Scientist: The binder covers a largely helical surface of a DUF86 domain-containing protein from Actinomycetes, where arginines lie among alanines and leucines.

The target sequence is: MSRTPQDHLHDALDHLEILARHMAAGDLDDQTVSDAVCLRLGAAIESVSKVPADVREPVLGDRWRAIWATRNRIAHLYVLVDRQIIEQTVDQDVPAFRDAIITMLESLD

The starting minibinder, 73 residues long, is: SEEEYEAAKERFKARLLERARREGVTEEVLRLVNSEYIKDVADTIYPGRPPSELDEAIDREAANVVRKLKRLQ

Folding the sequences together gives this model.
């Protein structure tokens, strides 16, 4: 009937898996790849935002503010999104974000 | 601290506006950069960054935003 926190976390992992496939199939110099990666990143963050704060906050803490701000920049003024910043985010931050999602799932078992 | 965050946000806004006007961004295009966007940029720059790196990050972000705004004109 209604979607569970686990459903939202699995949705986020699915988006990040597809993001990884886009990165493997191309590079961020290609506008189509860049757009697909940004879409999936924003969608993954949006999925995590639907998880109750008492599940999200113990794992992400202060990092959530910056993660959510990234989604807002993508969603609200995409014309200003910088490809190099997205590349750094994918390389440096997405692995930790994925690990946090897994930790949240484990906390719900 | 919250005081440092607010100062960083205001510095970013000031650097963005100064650079944008110096580089010929019209006021019409500059209106795209609203207070929520300024907050979102500050929220990505400030957390977890040492103060010594903050001014460089602010300058870099302002330059990036202005570059993008100029392409809209």
């Amino acid at each position: 009937m209604s979607r569970t926190p686990q459903d939202h976390l699995h949705d986020a992992l699915d988006h990040l898996e597809i993001l990884a496939r886009h990165m493997a199939a191309g590079d961020l110099d290609d506008q189509t790849v860049s757009d697909a990666v940004c879409l999936r990143l924003g969608a993954a963050i949006e999925s995590v935002s639907k998880v109750p704060a008492d599940v999200r906050e113990p794992v992400l803490g202060d990092r959530w503010r910056a993660i959510w701000a990234t989604r807002n920049r993508i969603a609200h003024l995409y014309v200003l999104v910088d490809r190099q910043i997205i590349e750094q985010t994918v390389d440096q931050d997405v692995p930790a974000f994925r690990d946090a999602i897994i930790t949240m799932l484990e906390s719900l078992d | 601290s919250e005081e440092e965050y607010e100062a960083a946000k205001e510095r970013f806004k000031a650097r963005l506006l100064e650079r944008a006007r110096r580089e010929g961004v019209t006021e019409e295009v500059l209106r795209l950069v609203n207070s929520e966007y300024i907050k979102d940029v500050a929220d990505t720059i400030y957390p977890g960054r040492p103060p010594s790196e903050l001014d460089e990050a602010i300058d870099r972000e302002a330059a990036n935003v202005v570059r993008k705004l100029k392409r809209l004109q």

How do they meet?

Colleague: Mainly through the binder's third and fourth helices, which lie against the target from Arg65 to Asp82. Every structure and binding effect we discuss is computed rather than measured.

Scientist: The first design changes aspartate 40 to phenylalanine and threonine 44 to isoleucine, in the binder's third helix. The aspartate hydrogen-bonds to target Asn72, and the threonine to target Arg73. What happens?

Colleague: Computed binding goes down, and no reliable pose emerges. Losing those bonds may matter, but neither mutation can be blamed alone.

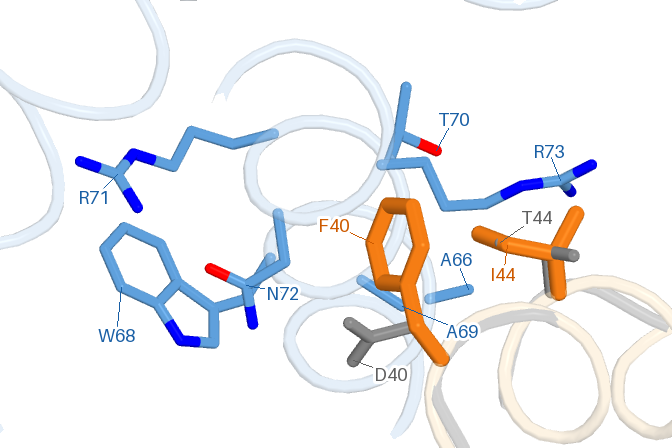
Aspartate 40 to phenylalanine and threonine 44 to isoleucine, laid onto the parent's pose, with old side chains gray, new ones orange, and target residues including Asn72 and Arg73 blue. Here and below, any dashes link polar atoms that lie close in one sampled model; the text counts only contacts that most of the models share.

Scientist: Back on the starting sequence, what about tyrosine 5 to lysine? That first-helix ring rests on target Arg65.

Colleague: Computed binding goes down here too. The binder's placement is uncertain, so contacts offer no explanation.

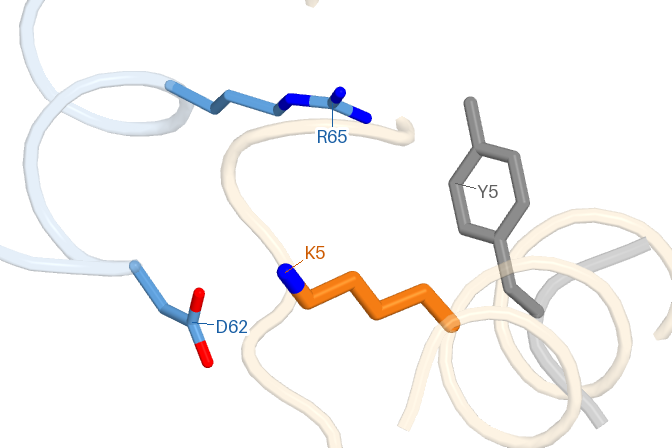
Tyrosine 5 to lysine, near target Asp62 and Arg65.

Scientist: And valine 33 to isoleucine with valine 41 to methionine? The first, in a loop, grazes target Leu80, while the second, in the third helix, lies against target Arg73.

Colleague: With that pair, computed binding goes down and the pose is unresolved. Extra bulk at either position could be responsible.

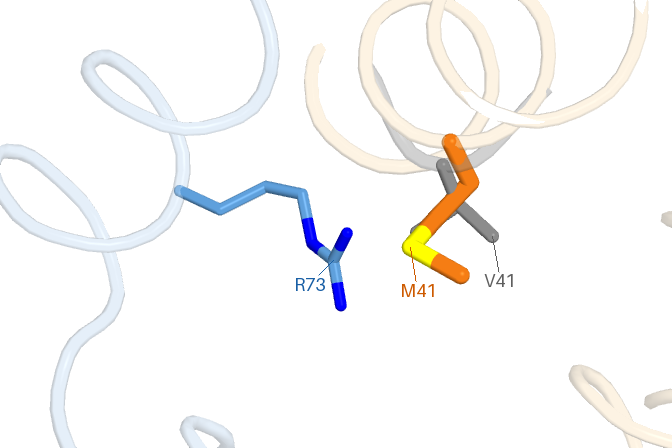
Valine 41 to methionine, beside target Arg73.

Scientist: Take proline 47 to phenylalanine with asparagine 64 to glycine. The third-helix proline has no lasting target contact, and the fourth-helix asparagine only brushes target Asp82 and Ile85.

Colleague: Computed binding goes up sharply, and this becomes the parent sequence for further mutations. Binder Phe47 lies against target Asp62, Arg65 and Ala66, while the glycine stays marginal. Binder Tyr37 gains a hydrogen bond to target Arg73, though binder Asp40 loses its bond to target Asn72. The new ring plausibly helps by covering more surface, but the two mutations' effects cannot be separated.

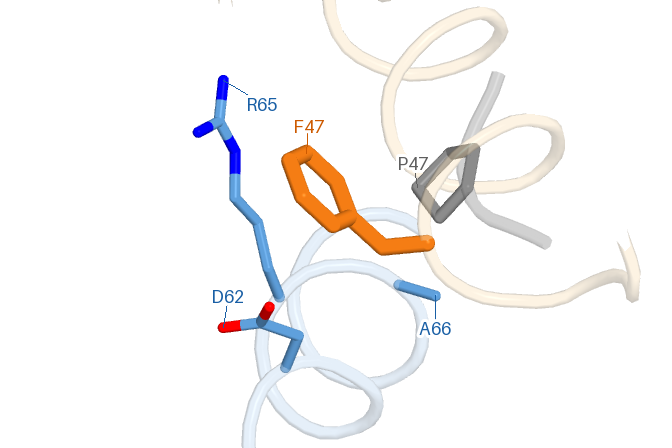
Proline 47 to phenylalanine, with target Asp62, Arg65 and Ala66.

Scientist: What of tyrosine 37 to tryptophan with arginine 67 to asparagine? The third-helix tyrosine touches target Leu77 and hydrogen-bonds to target Arg73 and the Leu80 backbone. The fourth-helix arginine forms a salt bridge with target Asp82.

Colleague: Computed binding holds about level, so the parent sequence stays. The tryptophan keeps the leucine contacts without the hydrogen bonds, and the salt bridge disappears. New bonds from binder Asp40 to target Asn72 and from binder Lys68 to the target's Val81 backbone may compensate.

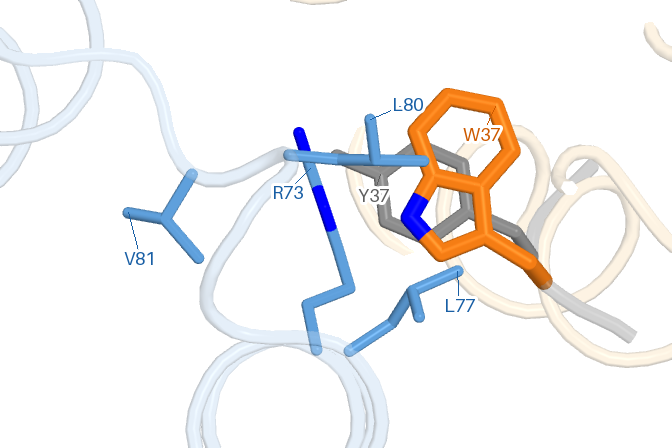
Tyrosine 37 to tryptophan, among target Arg73, Leu77 and Leu80.

Scientist: Binder Asp43, in the third helix, pairs with the charge of target Arg65. How does aspartate 43 to lysine fare?

Colleague: It leaves computed binding essentially unchanged and is not kept. The lysine touches target Ala69, while binder Glu2 takes over the salt bridge to target Arg65, perhaps cushioning the charge reversal.

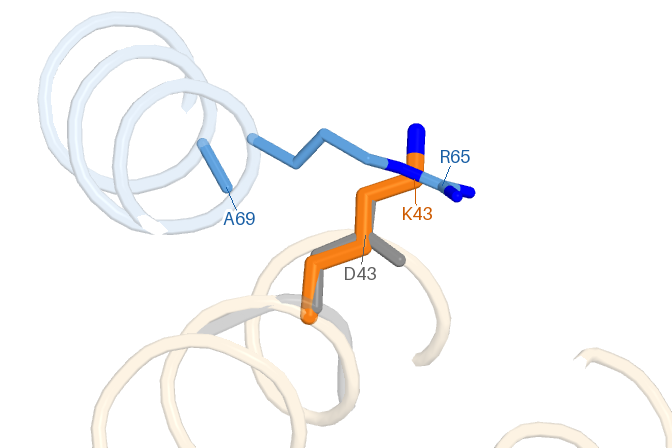
Aspartate 43 to lysine, with target Arg65 and Ala69.

Scientist: And valine 41 to lysine, where the valine rests on target Arg73?

Colleague: Computed binding goes down steeply, with no dependable pose. A long, positive side chain probably fits poorly beside that arginine.

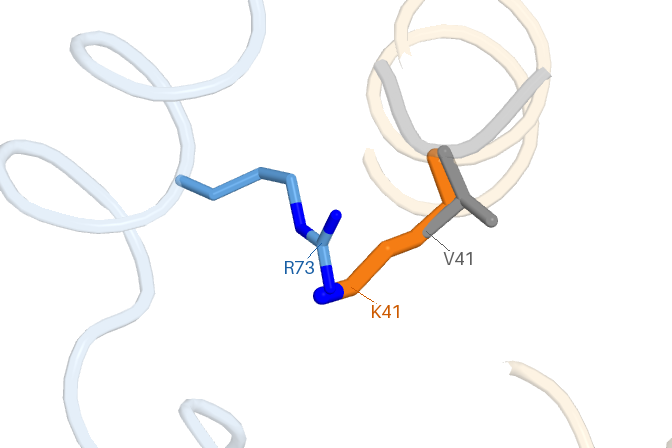
Valine 41 to lysine, laid onto the parent's pose beside target Arg73.

Scientist: Suppose threonine 44 to isoleucine comes alone. In this parent sequence, the threonine only skims target Ala66, Ala69, Thr70 and Arg73.

Colleague: Computed binding goes up, and the mutation is carried forward. The isoleucine settles onto both alanines, whose small methyl groups likely leave room for a larger hydrophobic partner. That casts suspicion on the phenylalanine in the first design, although the parent sequence differs.

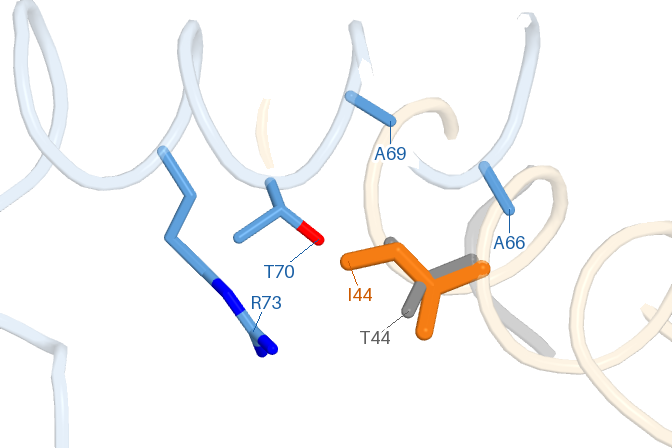
Threonine 44 to isoleucine, facing target Ala66, Ala69, Thr70 and Arg73.

Scientist: Binder Tyr37 now contacts target Arg73, Leu77 and Leu80 without a hydrogen bond. What does tyrosine 37 to phenylalanine do?

Colleague: Without the hydroxyl, computed binding goes down. The ring keeps all three neighbours, while binder Glu36 leaves target Leu77 and binder Leu69 meets target Leu80. Those shifts don't clearly explain the drop.

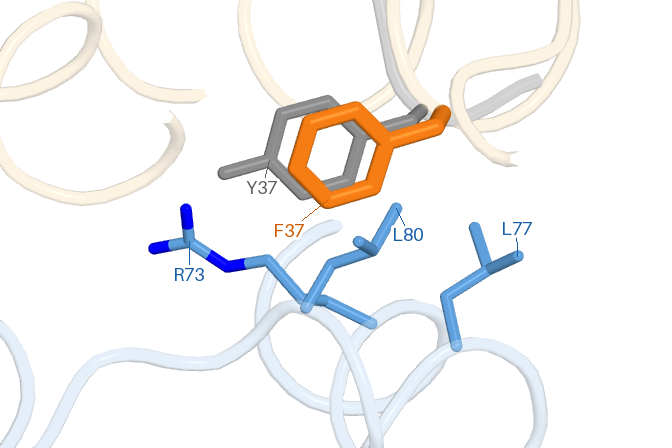
Tyrosine 37 to phenylalanine, with target Arg73, Leu77 and Leu80.

Scientist: How about aspartate 43 to leucine, at the salt bridge with target Arg65?

Colleague: Computed binding goes down. Like the lysine, the leucine touches target Ala69 instead, but this time no replacement salt bridge appears, which may account for the difference.

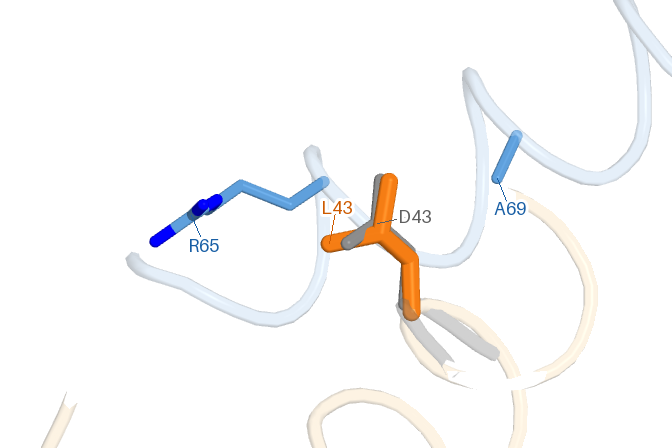
Aspartate 43 to leucine, near target Arg65 and Ala69.

Scientist: Another design combines aspartate 43 to glutamate with phenylalanine 47 to leucine. Both old residues contact target Arg65, and the ring also covers target Asp62.

Colleague: Computed binding goes down a long way, and the binder cannot be placed reliably. The longer acid may fit badly, or leucine may cover less than the ring. Either could contribute.

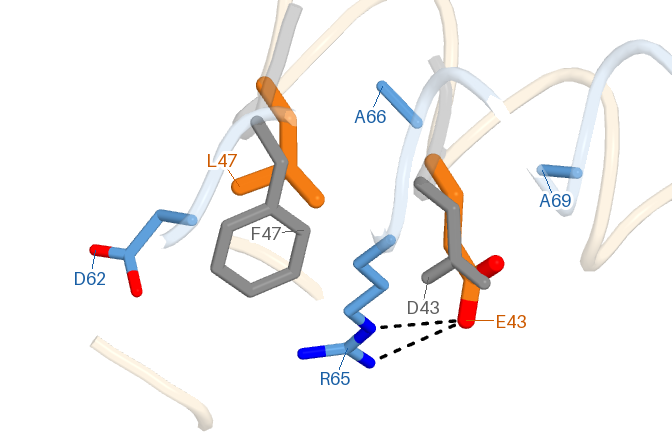
Phenylalanine 47 to leucine and aspartate 43 to glutamate, with target Asp62, Arg65, Ala66 and Ala69.

Scientist: What about phenylalanine 47 to tryptophan, on that same patch, with arginine 67 to asparagine? The arginine bridges to target Asp82 and hydrogen-bonds to target Gln84.

Colleague: For this design, computed binding goes down heavily. The tryptophan still covers target Asp62 and Arg65, but the asparagine hardly reaches the arginine's partners. Since an earlier design tolerates that asparagine, its lost bonds may not be the whole explanation.

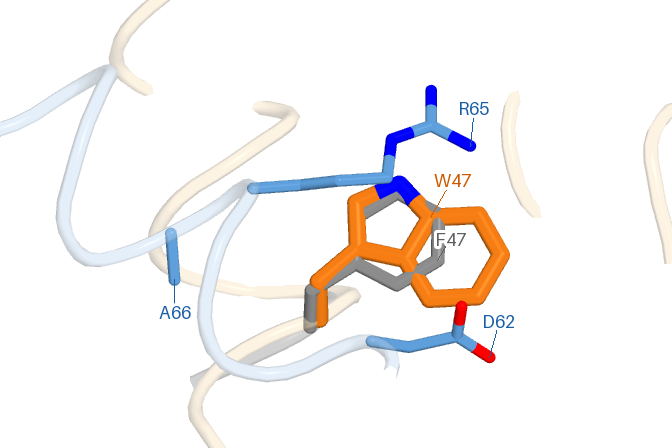
Phenylalanine 47 to tryptophan, beside target Asp62, Arg65 and Ala66.

Scientist: Binder Tyr5 now only grazes target Arg65. What follows from tyrosine 5 to glutamine?

Colleague: Computed binding goes down markedly, although the glutamine grazes the same arginine. Direct contact explains little. With lysine also unfavorable here, the ring may support the binder's own fold.

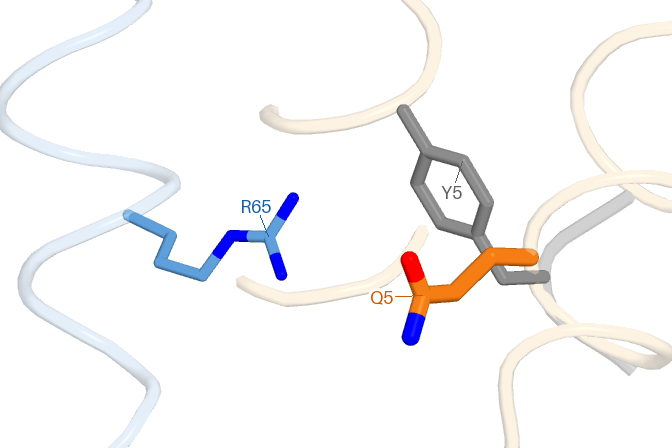
Tyrosine 5 to glutamine, near target Arg65.

Scientist: And glutamate 36 to glycine? That third-helix side chain leans on target Leu77.

Colleague: Computed binding goes down substantially. Glycine scarcely reaches the leucine, and its flexibility may loosen the helix, even though binder Tyr37 regains its hydrogen bond to target Arg73.

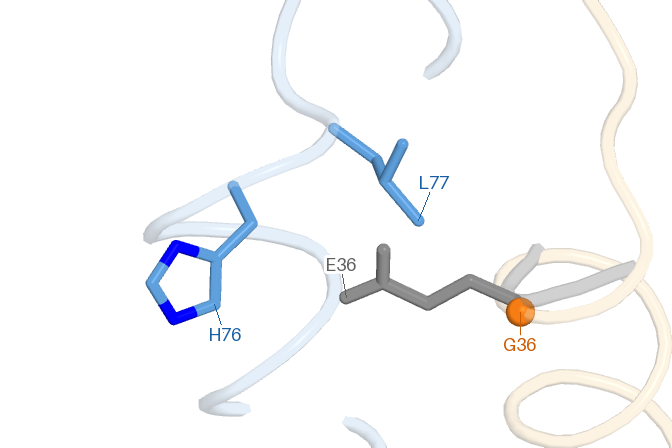
Glutamate 36 to glycine, with target His76 and Leu77.

Scientist: Binder Val41 has only a faint contact with target Arg73 in this parent sequence. What does valine 41 to threonine give?

Colleague: Computed binding goes up, making this the new parent sequence. The threonine hydrogen-bonds to target Arg73, as does binder Tyr37. It offers a hydroxyl at nearly valine's size, which probably suits this spot better than a long methionine or lysine.

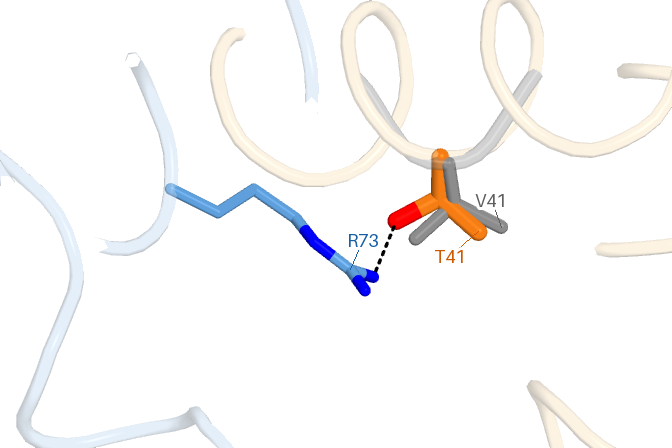
Valine 41 to threonine, beside target Arg73.

Scientist: In the fourth helix, consider glutamate 61 to serine with lysine 68 to asparagine. The glutamate bridges to target Arg73 and touches target Ile85, and the lysine lies along target Val79, Leu80 and Val81.

Colleague: Computed binding goes down sharply. The serine makes no persistent contact, while the asparagine bonds to the target's Leu80 backbone but loses both valines. The missing salt bridge and the altered packing are both plausible causes.

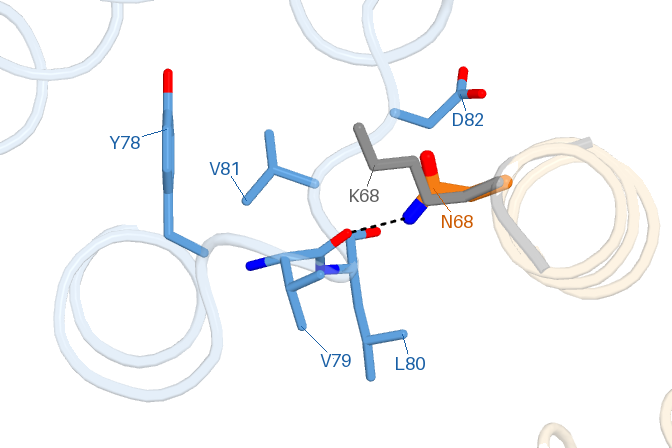
Lysine 68 to asparagine, along target Val79, Leu80, Val81 and Asp82.

Scientist: What about tyrosine 37 to proline? The tyrosine bonds to target Arg73 and covers target Leu77 and Leu80.

Colleague: With proline, computed binding goes down greatly. Of those contacts only Leu80 remains, and binder Thr41 also loses its bond to target Arg73. Besides removing the aromatic ring, proline may distort the helix.

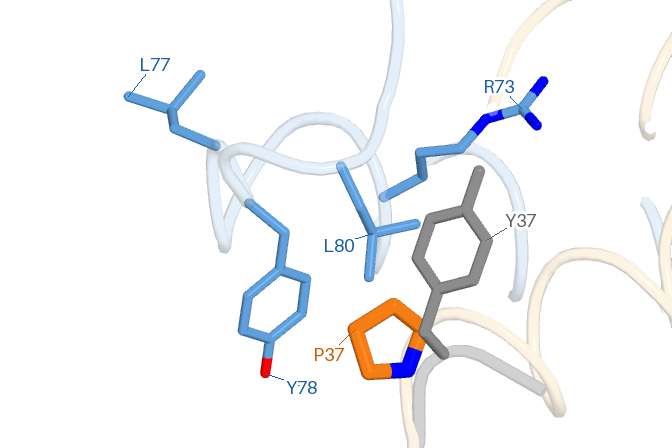
Tyrosine 37 to proline, among target Arg73, Leu77 and Leu80.

Scientist: And isoleucine 44 to glutamine? The isoleucine now sits against target Ala66, Ala69, Thr70 and Arg73.

Colleague: Computed binding goes down by a wide margin. The glutamine hydrogen-bonds to target Arg73, but the packing vanishes, as does binder Tyr37's bond to that arginine. This patch seems to prefer hydrophobic coverage, consistent with isoleucine outperforming threonine.

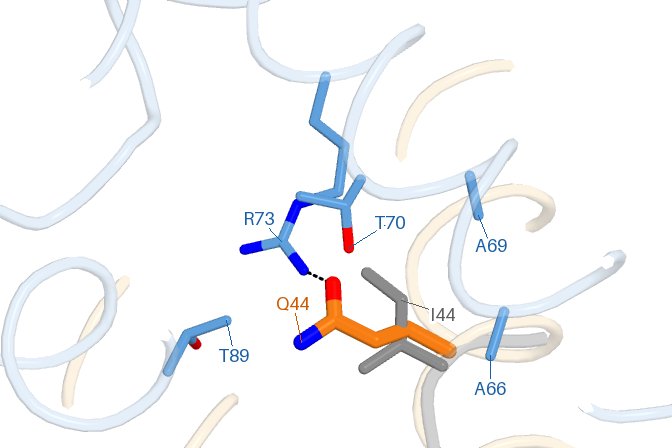
Isoleucine 44 to glutamine, facing target Ala66, Ala69, Thr70 and Arg73.

Scientist: Which design comes out best overall?

Colleague: The one carrying valine 41 to threonine, threonine 44 to isoleucine, proline 47 to phenylalanine and asparagine 64 to glycine. Its computed binding is far above the start's, and its interface is predicted with confidence.

Its sequence is: SEEEYEAAKERFKARLLERARREGVTEEVLRLVNSEYIKDTADIIYFGRPPSELDEAIDREAAGVVRKLKRLQ

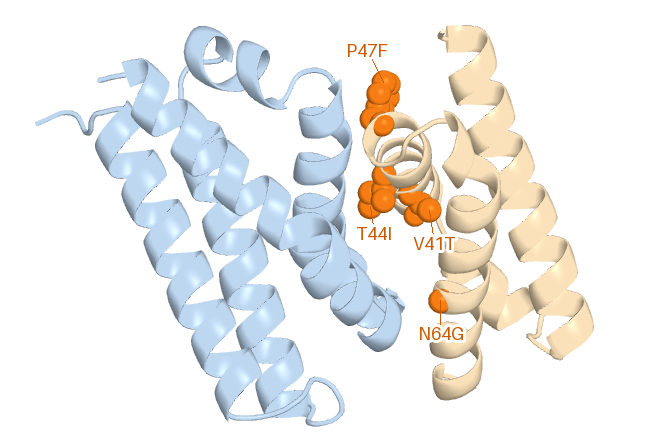
The whole final complex, with the target pale blue, the binder pale orange and side chains that differ from the start as orange spheres.

Scientist: So what does this target want from a binder?

Colleague: The predictions favor a third helix that combines hydrophobic coverage with polar partners for target Arg73. Single mutations support binder Ile44 over the alanine patch, a compact hydroxyl at binder Thr41, and binder Tyr37 and Glu36 against the leucine patch. Near target Arg65, they favor binder Asp43 over leucine, though lysine is tolerated in a design where another acid takes over.

Evidence from paired mutations is less certain. It points to binder Phe47 over target Asp62 and Arg65, binder Glu61 opposite target Arg73, binder Lys68 along target Val79 to Val81, and perhaps binder Arg67 opposite target Asp82.

On the binder, the predictions argue against lysine at 41, glutamine at 44, glycine at 36 and proline at 37. They also favor keeping binder Tyr5, however little of the target it touches.